Side-chain substitutions in a nanobody designed against a fungal phosphatase

The target was a protein-tyrosine phosphatase from Mucoromycotina, possibly just one domain of it. The site centred on an exposed β-strand and took in the helices and loops around it. The binder was a 120-residue nanobody. All structures and binding outcomes described here came from computation, and none was measured.

Target sequence: MPGLPPLIPPFRFAAVEDNVFRGGFPKLRNLRFIKRLHLKTLLSLTPDPLPEEIQQFCNEQDITMIHLKVDKMKEDNIPLTYTRTIVAIQTIIDPTNLPIYIHCLDGSDVIGLVVGCLRKLEMWNTSSAMGEYLR

Starting nanobody: QVQLVESGGGLVQPGGSLRLSCAASGFTFSTSYMSWVRQAPGEGFEWVSSITPRGRIIDGDSAKGRFTTSRDDAKNTLYLQMSNLQPEDTGVYYCATSKVITFDDDYDSWGQGTQVTVSS

This is the structural model for those sequences.
Amino acid sequence: MPGLPPLIPPFRFAAVEDNVFRGGFPKLRNLRFIKRLHLKTLLSLTPDPLPEEIQQFCNEQDITMIHLKVDKMKEDNIPLTYTRTIVAIQTIIDPTNLPIYIHCLDGSDVIGLVVGCLRKLEMWNTSSAMGEYLR
Amino acid sequence: QVQLVESGGGLVQPGGSLRLSCAASGFTFSTSYMSWVRQAPGEGFEWVSSITPRGRIIDGDSAKGRFTTSRDDAKNTLYLQMSNLQPEDTGVYYCATSKVITFDDDYDSWGQGTQVTVSS
């Protein structure tokens, strides 16, 4: 029999760490791939919430949708404030939200900032050879 | 059409408790995200808590350890049990509905609010 269509990840999809995924705006063609992640939470860092079709998918899959409004802006403006960056980080590190997919429009600028901040926090926690005790 | 009517606010002493209610009508309550949002005098809106259709509660910093959000889908009612109230909790408390959890003012519908005043 012909096989199913290939699984198509969102643009710039990547695993940040166990149960933490990043990428671009999810499209209908990505939903079969996203379903296999078994997400608890989908965090959108976008100007607008997800479209109705994607919201319906999330509701059917019991995926909690969280929207942090972020303007789509040029390099002159910081599209993500310090306070909203902290909220995003707090959402990601809360184990009750995992597995989590975090995304913006193109999977690059805004998400890159958030992931960079998360990794700096993780490096600080392990920089004093304290990682074994803080796990 | 869509109506959200908050009640249960009032004047309370520091350390006191209040239970807010929000009666909902004109939409399918059981499939909606519901939120409590407050506004102190002269300030912007502060997200207090949200509850998903399936009962998952997400609390803001102001709610953790002191406030408990719940919903009764049979009565189309959202609740906020507040304890150990402090003057900083003074403000108008709004019930709001949305299709996602949001921390901005971008809710589908708002109630008129109920005043909570904690006098020191």

Residues were numbered sequentially along each chain, not by an antibody scheme. In the starting model, the nanobody's CDR3 lay along the target strand running from T64 to K69, with I101 making backbone hydrogen bonds to it and F103 resting against target I66, L68 and V87. Y33 in CDR1 reached the same strand, while CDR2 faced a polar patch that included target K40, D62 and N97. Each trial made one substitution in the current lead, initially the starting design, and was compared with that lead.

Trial 1, T52S in CDR2, scored level with the current lead and was not kept. The threonine had packed against target T64, whereas serine, a methyl group shorter, only grazed it. Binder I58 meanwhile picked up contact with target I66. Either the packing on T64 mattered little or the new contact made up for it.

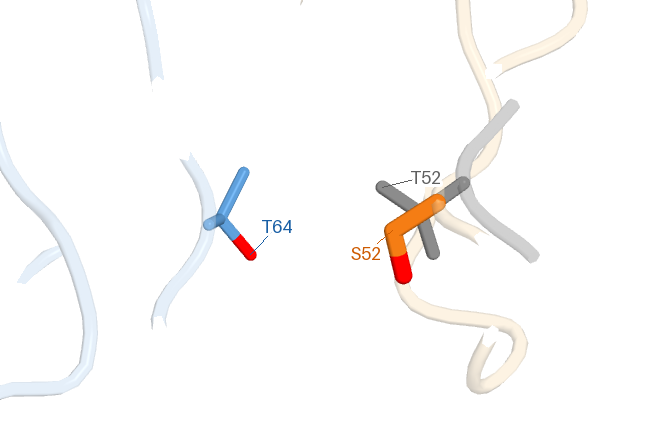
T52S beside target T64, with the old side chain in gray, the new one in orange and target residues in blue. These views use one predicted model apiece and draw its polar contacts as dashes; the text follows the consensus of the predictions, so the two can differ.

In trial 2, I101N in CDR3 scored far below the current lead. Isoleucine had packed on target I66 while its backbone hydrogen-bonded to M65 and H67. With asparagine, the model could not place the nanobody reliably, so there were no new contacts to read. A polar amide was probably a poor partner for the hydrocarbon side chain of I66.

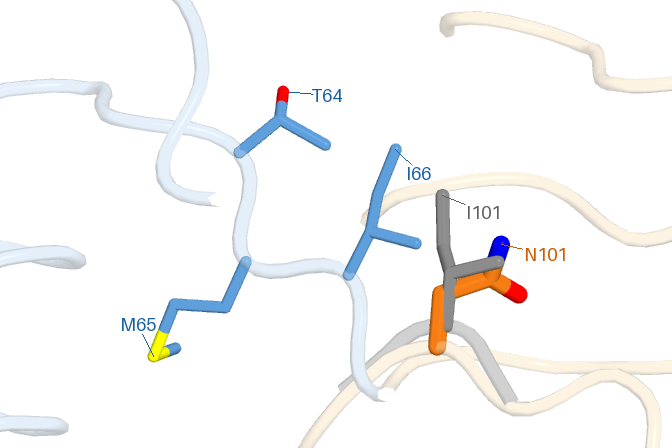
I101N with target T64, M65 and I66.

Y33W, the CDR1 substitution in trial 3, also scored far below the current lead. Tyrosine had formed a hydrogen bond to the backbone of target M65, and the tryptophan variant yielded no trustworthy binding arrangement. Tryptophan is bulkier and has no hydroxyl at its tip, so either poor fit or the missing bond could have been responsible.

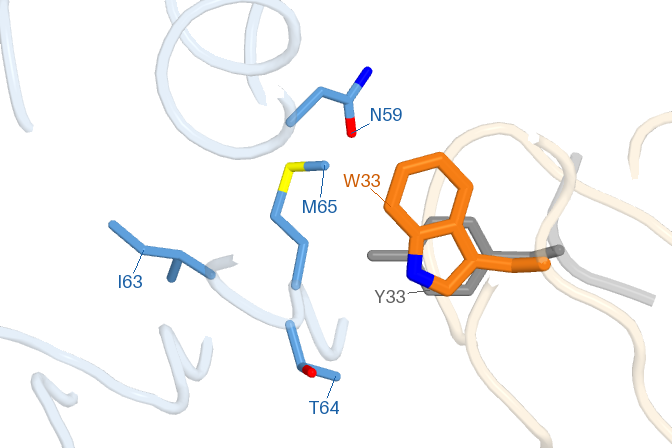
Y33W with target N59, I63, T64 and M65.

Trial 4 tested I101V, which scored above the starting design and was carried forward as the current lead. Valine kept the backbone hydrogen bonds to target M65 and H67 and still packed on I66. Both residues are hydrophobic and β-branched, a shape suited to strands. The unchanged contacts did not explain the gain.

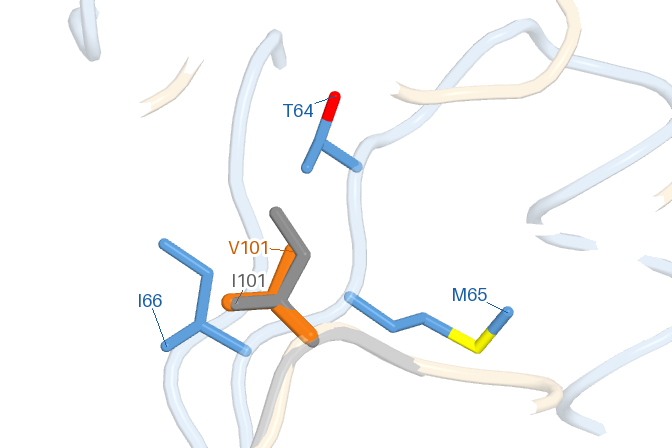
I101V with target T64, M65 and I66.

With D104Y in CDR3, trial 5 scored below the current lead. Aspartate had made a salt bridge with target R84, packed on K69 and hydrogen-bonded to the K69 backbone. Tyrosine packed on R84 and hydrogen-bonded to it, but gave up the charge pairing and the hold on K69. Elsewhere, binder R54 lost its salt bridge to target D62, and binder R56 its packing on N97. A small acid appeared to suit this positively charged corner better than a neutral ring.

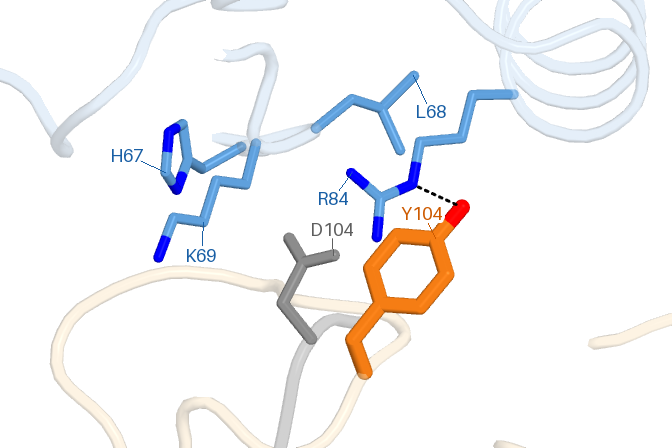
D104Y with target H67, L68, K69 and R84.

Trial 6 introduced Y33F and scored far below the current lead. Tyrosine had both packed on target M65 and bonded to its backbone, but phenylalanine only brushed M65 and N59. New polar contacts formed from binder R56 to the target K40 backbone, binder D61 to target Q90, and binder K64 to target D94, while R56 stopped packing on N97. Since the substitution removed only the hydroxyl, it pointed to that group's hydrogen bond as an anchor, a reading that also fitted the tryptophan result.

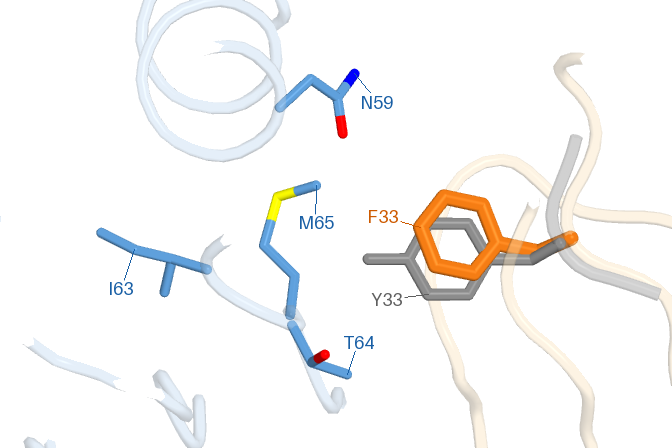
Y33F with target N59, I63, T64 and M65.

R56G, made in CDR2 for trial 7, left the design scoring far below the current lead. Arginine had hydrogen-bonded to target T41, T64 and N97 and to the backbone of T96, and had packed on K40 and N97. Glycine made no lasting contact. Removing the positive charge near K40 evidently did not compensate for losing this network, and the added loop flexibility may have cost something too.

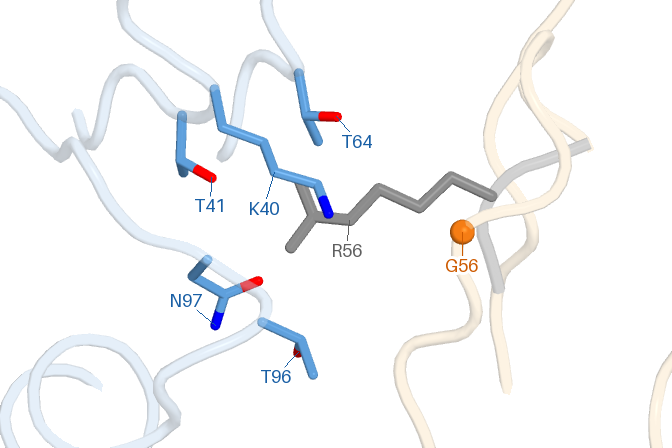
R56G with target K40, T41, T64, T96 and N97.

In trial 8, T102I in CDR3 made no appreciable difference to the score and was set aside. Threonine and isoleucine alike sat at the very margin of target H67, so the extra hydrocarbon found little to pack against. The binder R54 salt bridge to D62 dropped out, as did the packing of R56 on target N97 and of D104 on target K69, which suggested that these contacts were not decisive.

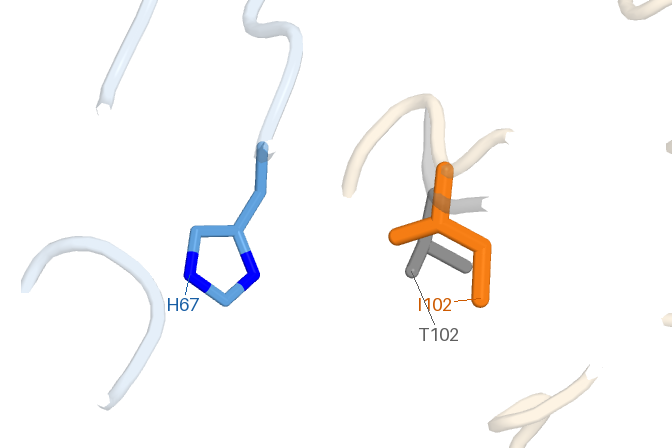
T102I beside target H67.

Trial 9 was R56W, and it scored far below the current lead. Tryptophan packed on target K40 and T64 but reproduced none of the arginine's hydrogen bonds. Binder I58 gained packing on target I66, and binder K64 a hydrogen bond to target Q90, without rescuing the design. Bulk alone seemed no replacement for a guanidinium group, which can donate hydrogen bonds in several directions.

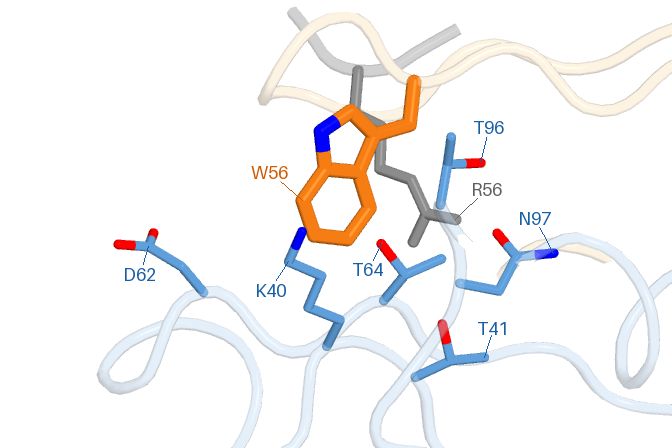
R56W with target K40, T41, D62, T64, T96 and N97.

R56A in trial 10 likewise scored far below the current lead. Of the arginine's contacts, only a faint touch on target N97 remained. Alanine does not loosen a backbone as glycine does, so the likeliest common cause for the glycine, tryptophan and alanine results was the loss of hydrogen bonds to target T41, T64, T96 and N97.

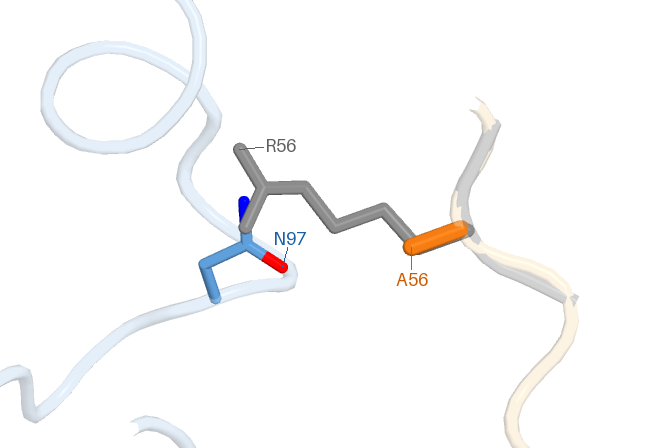
R56A near target N97, with the old binder superimposed on the new pose.

For trial 11, R54Q in CDR2 scored on a par with the current lead, which stayed in place. Arginine had packed on target D62 and formed a salt bridge with it. Glutamine retained the packing and hydrogen-bonded to the backbone of target N59. The salt bridge therefore looked replaceable by a neutral polar contact.

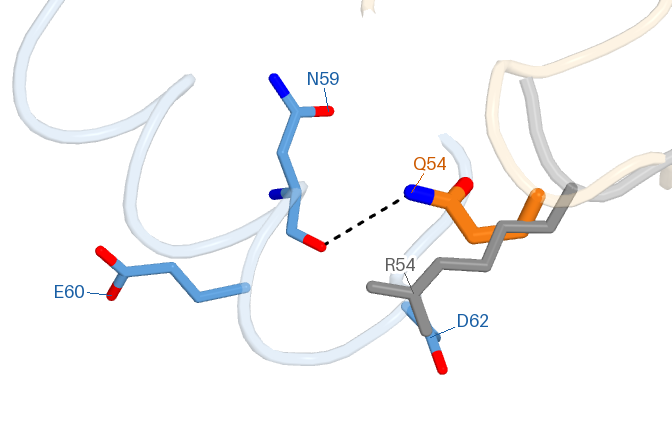
R54Q with target N59, E60 and D62.

Trial 12, R54E, scored below the current lead. Glutamate still packed on target D62, but it set a negative charge beside another where arginine had supplied a positive one. Because glutamine is nearly the same shape and had been tolerated, repulsion was the most plausible explanation, perhaps together with glutamate's inability to donate a hydrogen bond to N59.

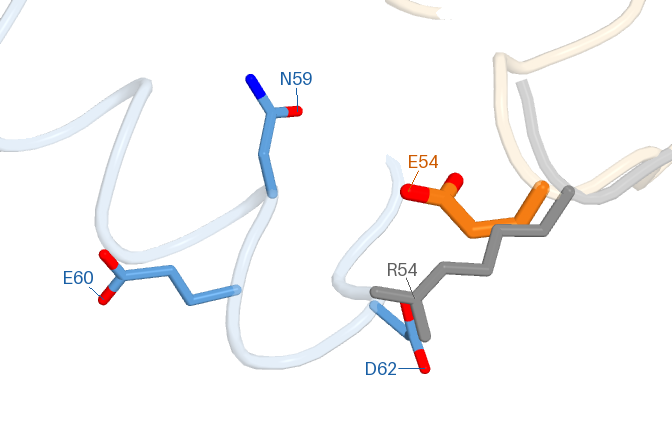
R54E with target N59, E60 and D62.

The substitution in trial 13 was V101F, which scored about even with the current lead and was not adopted. Phenylalanine preserved the backbone bonds to target M65 and H67 and the packing on I66. Binder V100 gained contact with target P49, while binder R56 lost its packing on N97. Position 101 apparently had room for a larger hydrophobic group but drew no net benefit from it.

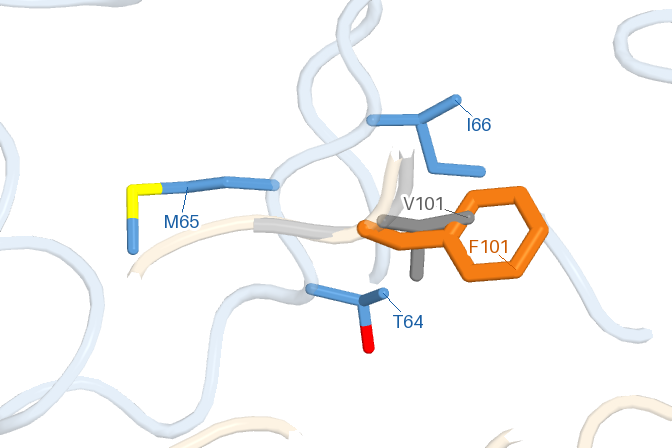
V101F with target T64, M65 and I66.

V101Y followed in trial 14 and scored far below the current lead. Tyrosine made the same contacts with target M65, I66 and H67 as valine and phenylalanine had, and binder V100 again reached P49. The binder R54 salt bridge and the packing of D104 on target K69 were lost, but both had also gone in trial 8 without penalty, so the contacts did not account for the drop. Taken with asparagine, the result suggested that a polar group was unwelcome at this position.

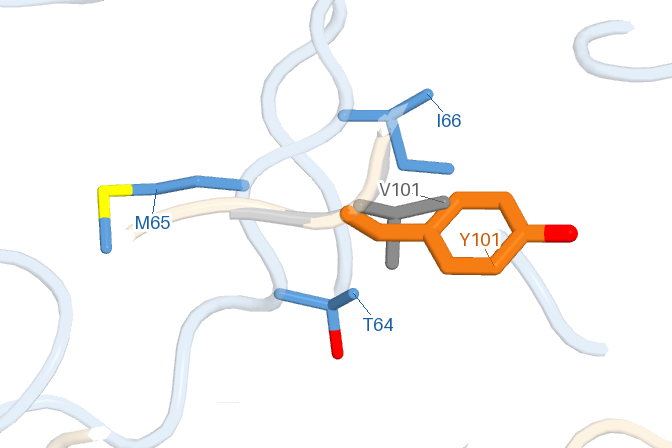
V101Y with target T64, M65 and I66.

Trial 15 made V100F in CDR3, scored above the current lead and replaced it, with V101 retained. Valine had packed only on target M65, whereas phenylalanine spread across P49, M65 and H67. Aromatic rings sit well against proline, methionine and histidine, and the gain probably came from covering a surface that valine was too short to span.

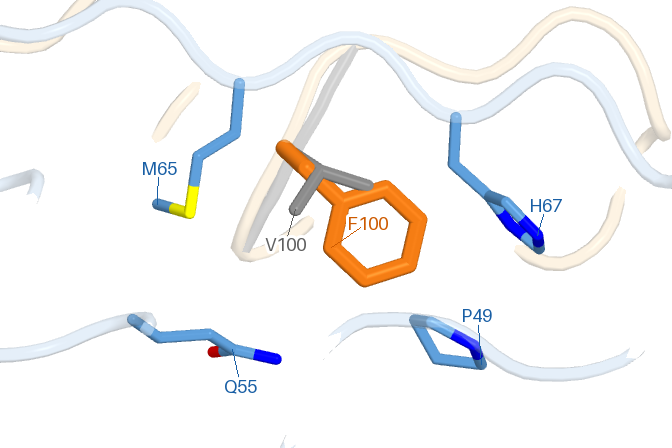
V100F with target P49, Q55, M65 and H67.

In trial 16, K99L in CDR3 scored far below the current lead and was discarded. Lysine and leucine both packed on target Q55, and the only other change was a new hydrogen bond from binder R56 to the target K40 backbone. These contacts left the drop unexplained. Lysine's charge or reach may have suited the polar surroundings, or helped to shape the loop.

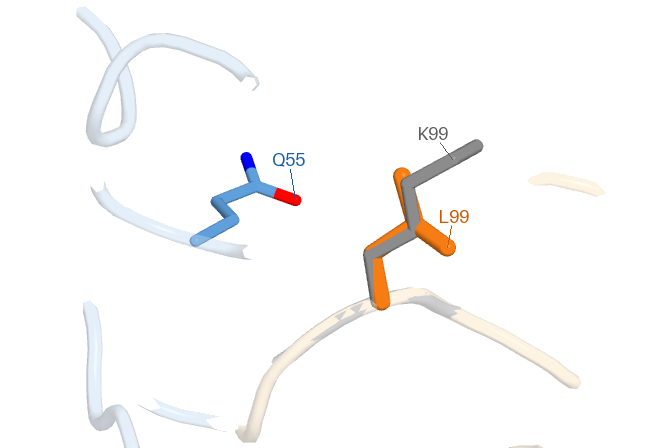
K99L beside target Q55.

The best design overall was V100F/I101V. It scored far above the starting nanobody, and its interface was predicted with confidence.

Final nanobody: QVQLVESGGGLVQPGGSLRLSCAASGFTFSTSYMSWVRQAPGEGFEWVSSITPRGRIIDGDSAKGRFTTSRDDAKNTLYLQMSNLQPEDTGVYYCATSKFVTFDDDYDSWGQGTQVTVSS

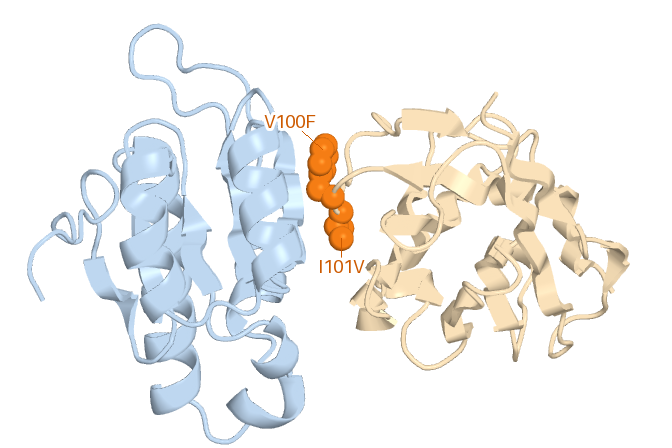
The whole final complex, with the target in pale blue, the binder in pale orange and the side chains that differ from the start as orange spheres.

The predictions favored a binder that paired its CDR3 backbone with target M65 and H67 and covered the adjacent surface with hydrophobic side chains. At binder position 100, phenylalanine spanning target P49, M65 and H67 was preferred to valine. Position 101, against target I66, called for a nonpolar residue, with valine ahead of isoleucine and phenylalanine comparable to valine. Binder F103 packed on target I66, L68 and V87 in both the starting and final models, but was never varied.

Around this core, the predictions favored specific polar partners: the hydroxyl of binder Y33 for the target M65 backbone, binder R56 for target T41, T64, T96 and N97, and the acidic binder D104 for target K69 and R84. Lysine was preferred to leucine at binder position 99, for reasons that remained unclear. There was more latitude at binder positions 52 and 102, and position 54 accepted arginine or glutamine. The changes to avoid, by these predictions, were an acid facing target D62, a polar side chain at binder position 101, and trading the hydrogen bonds of binder Y33 or R56 for a smaller or merely bulkier residue.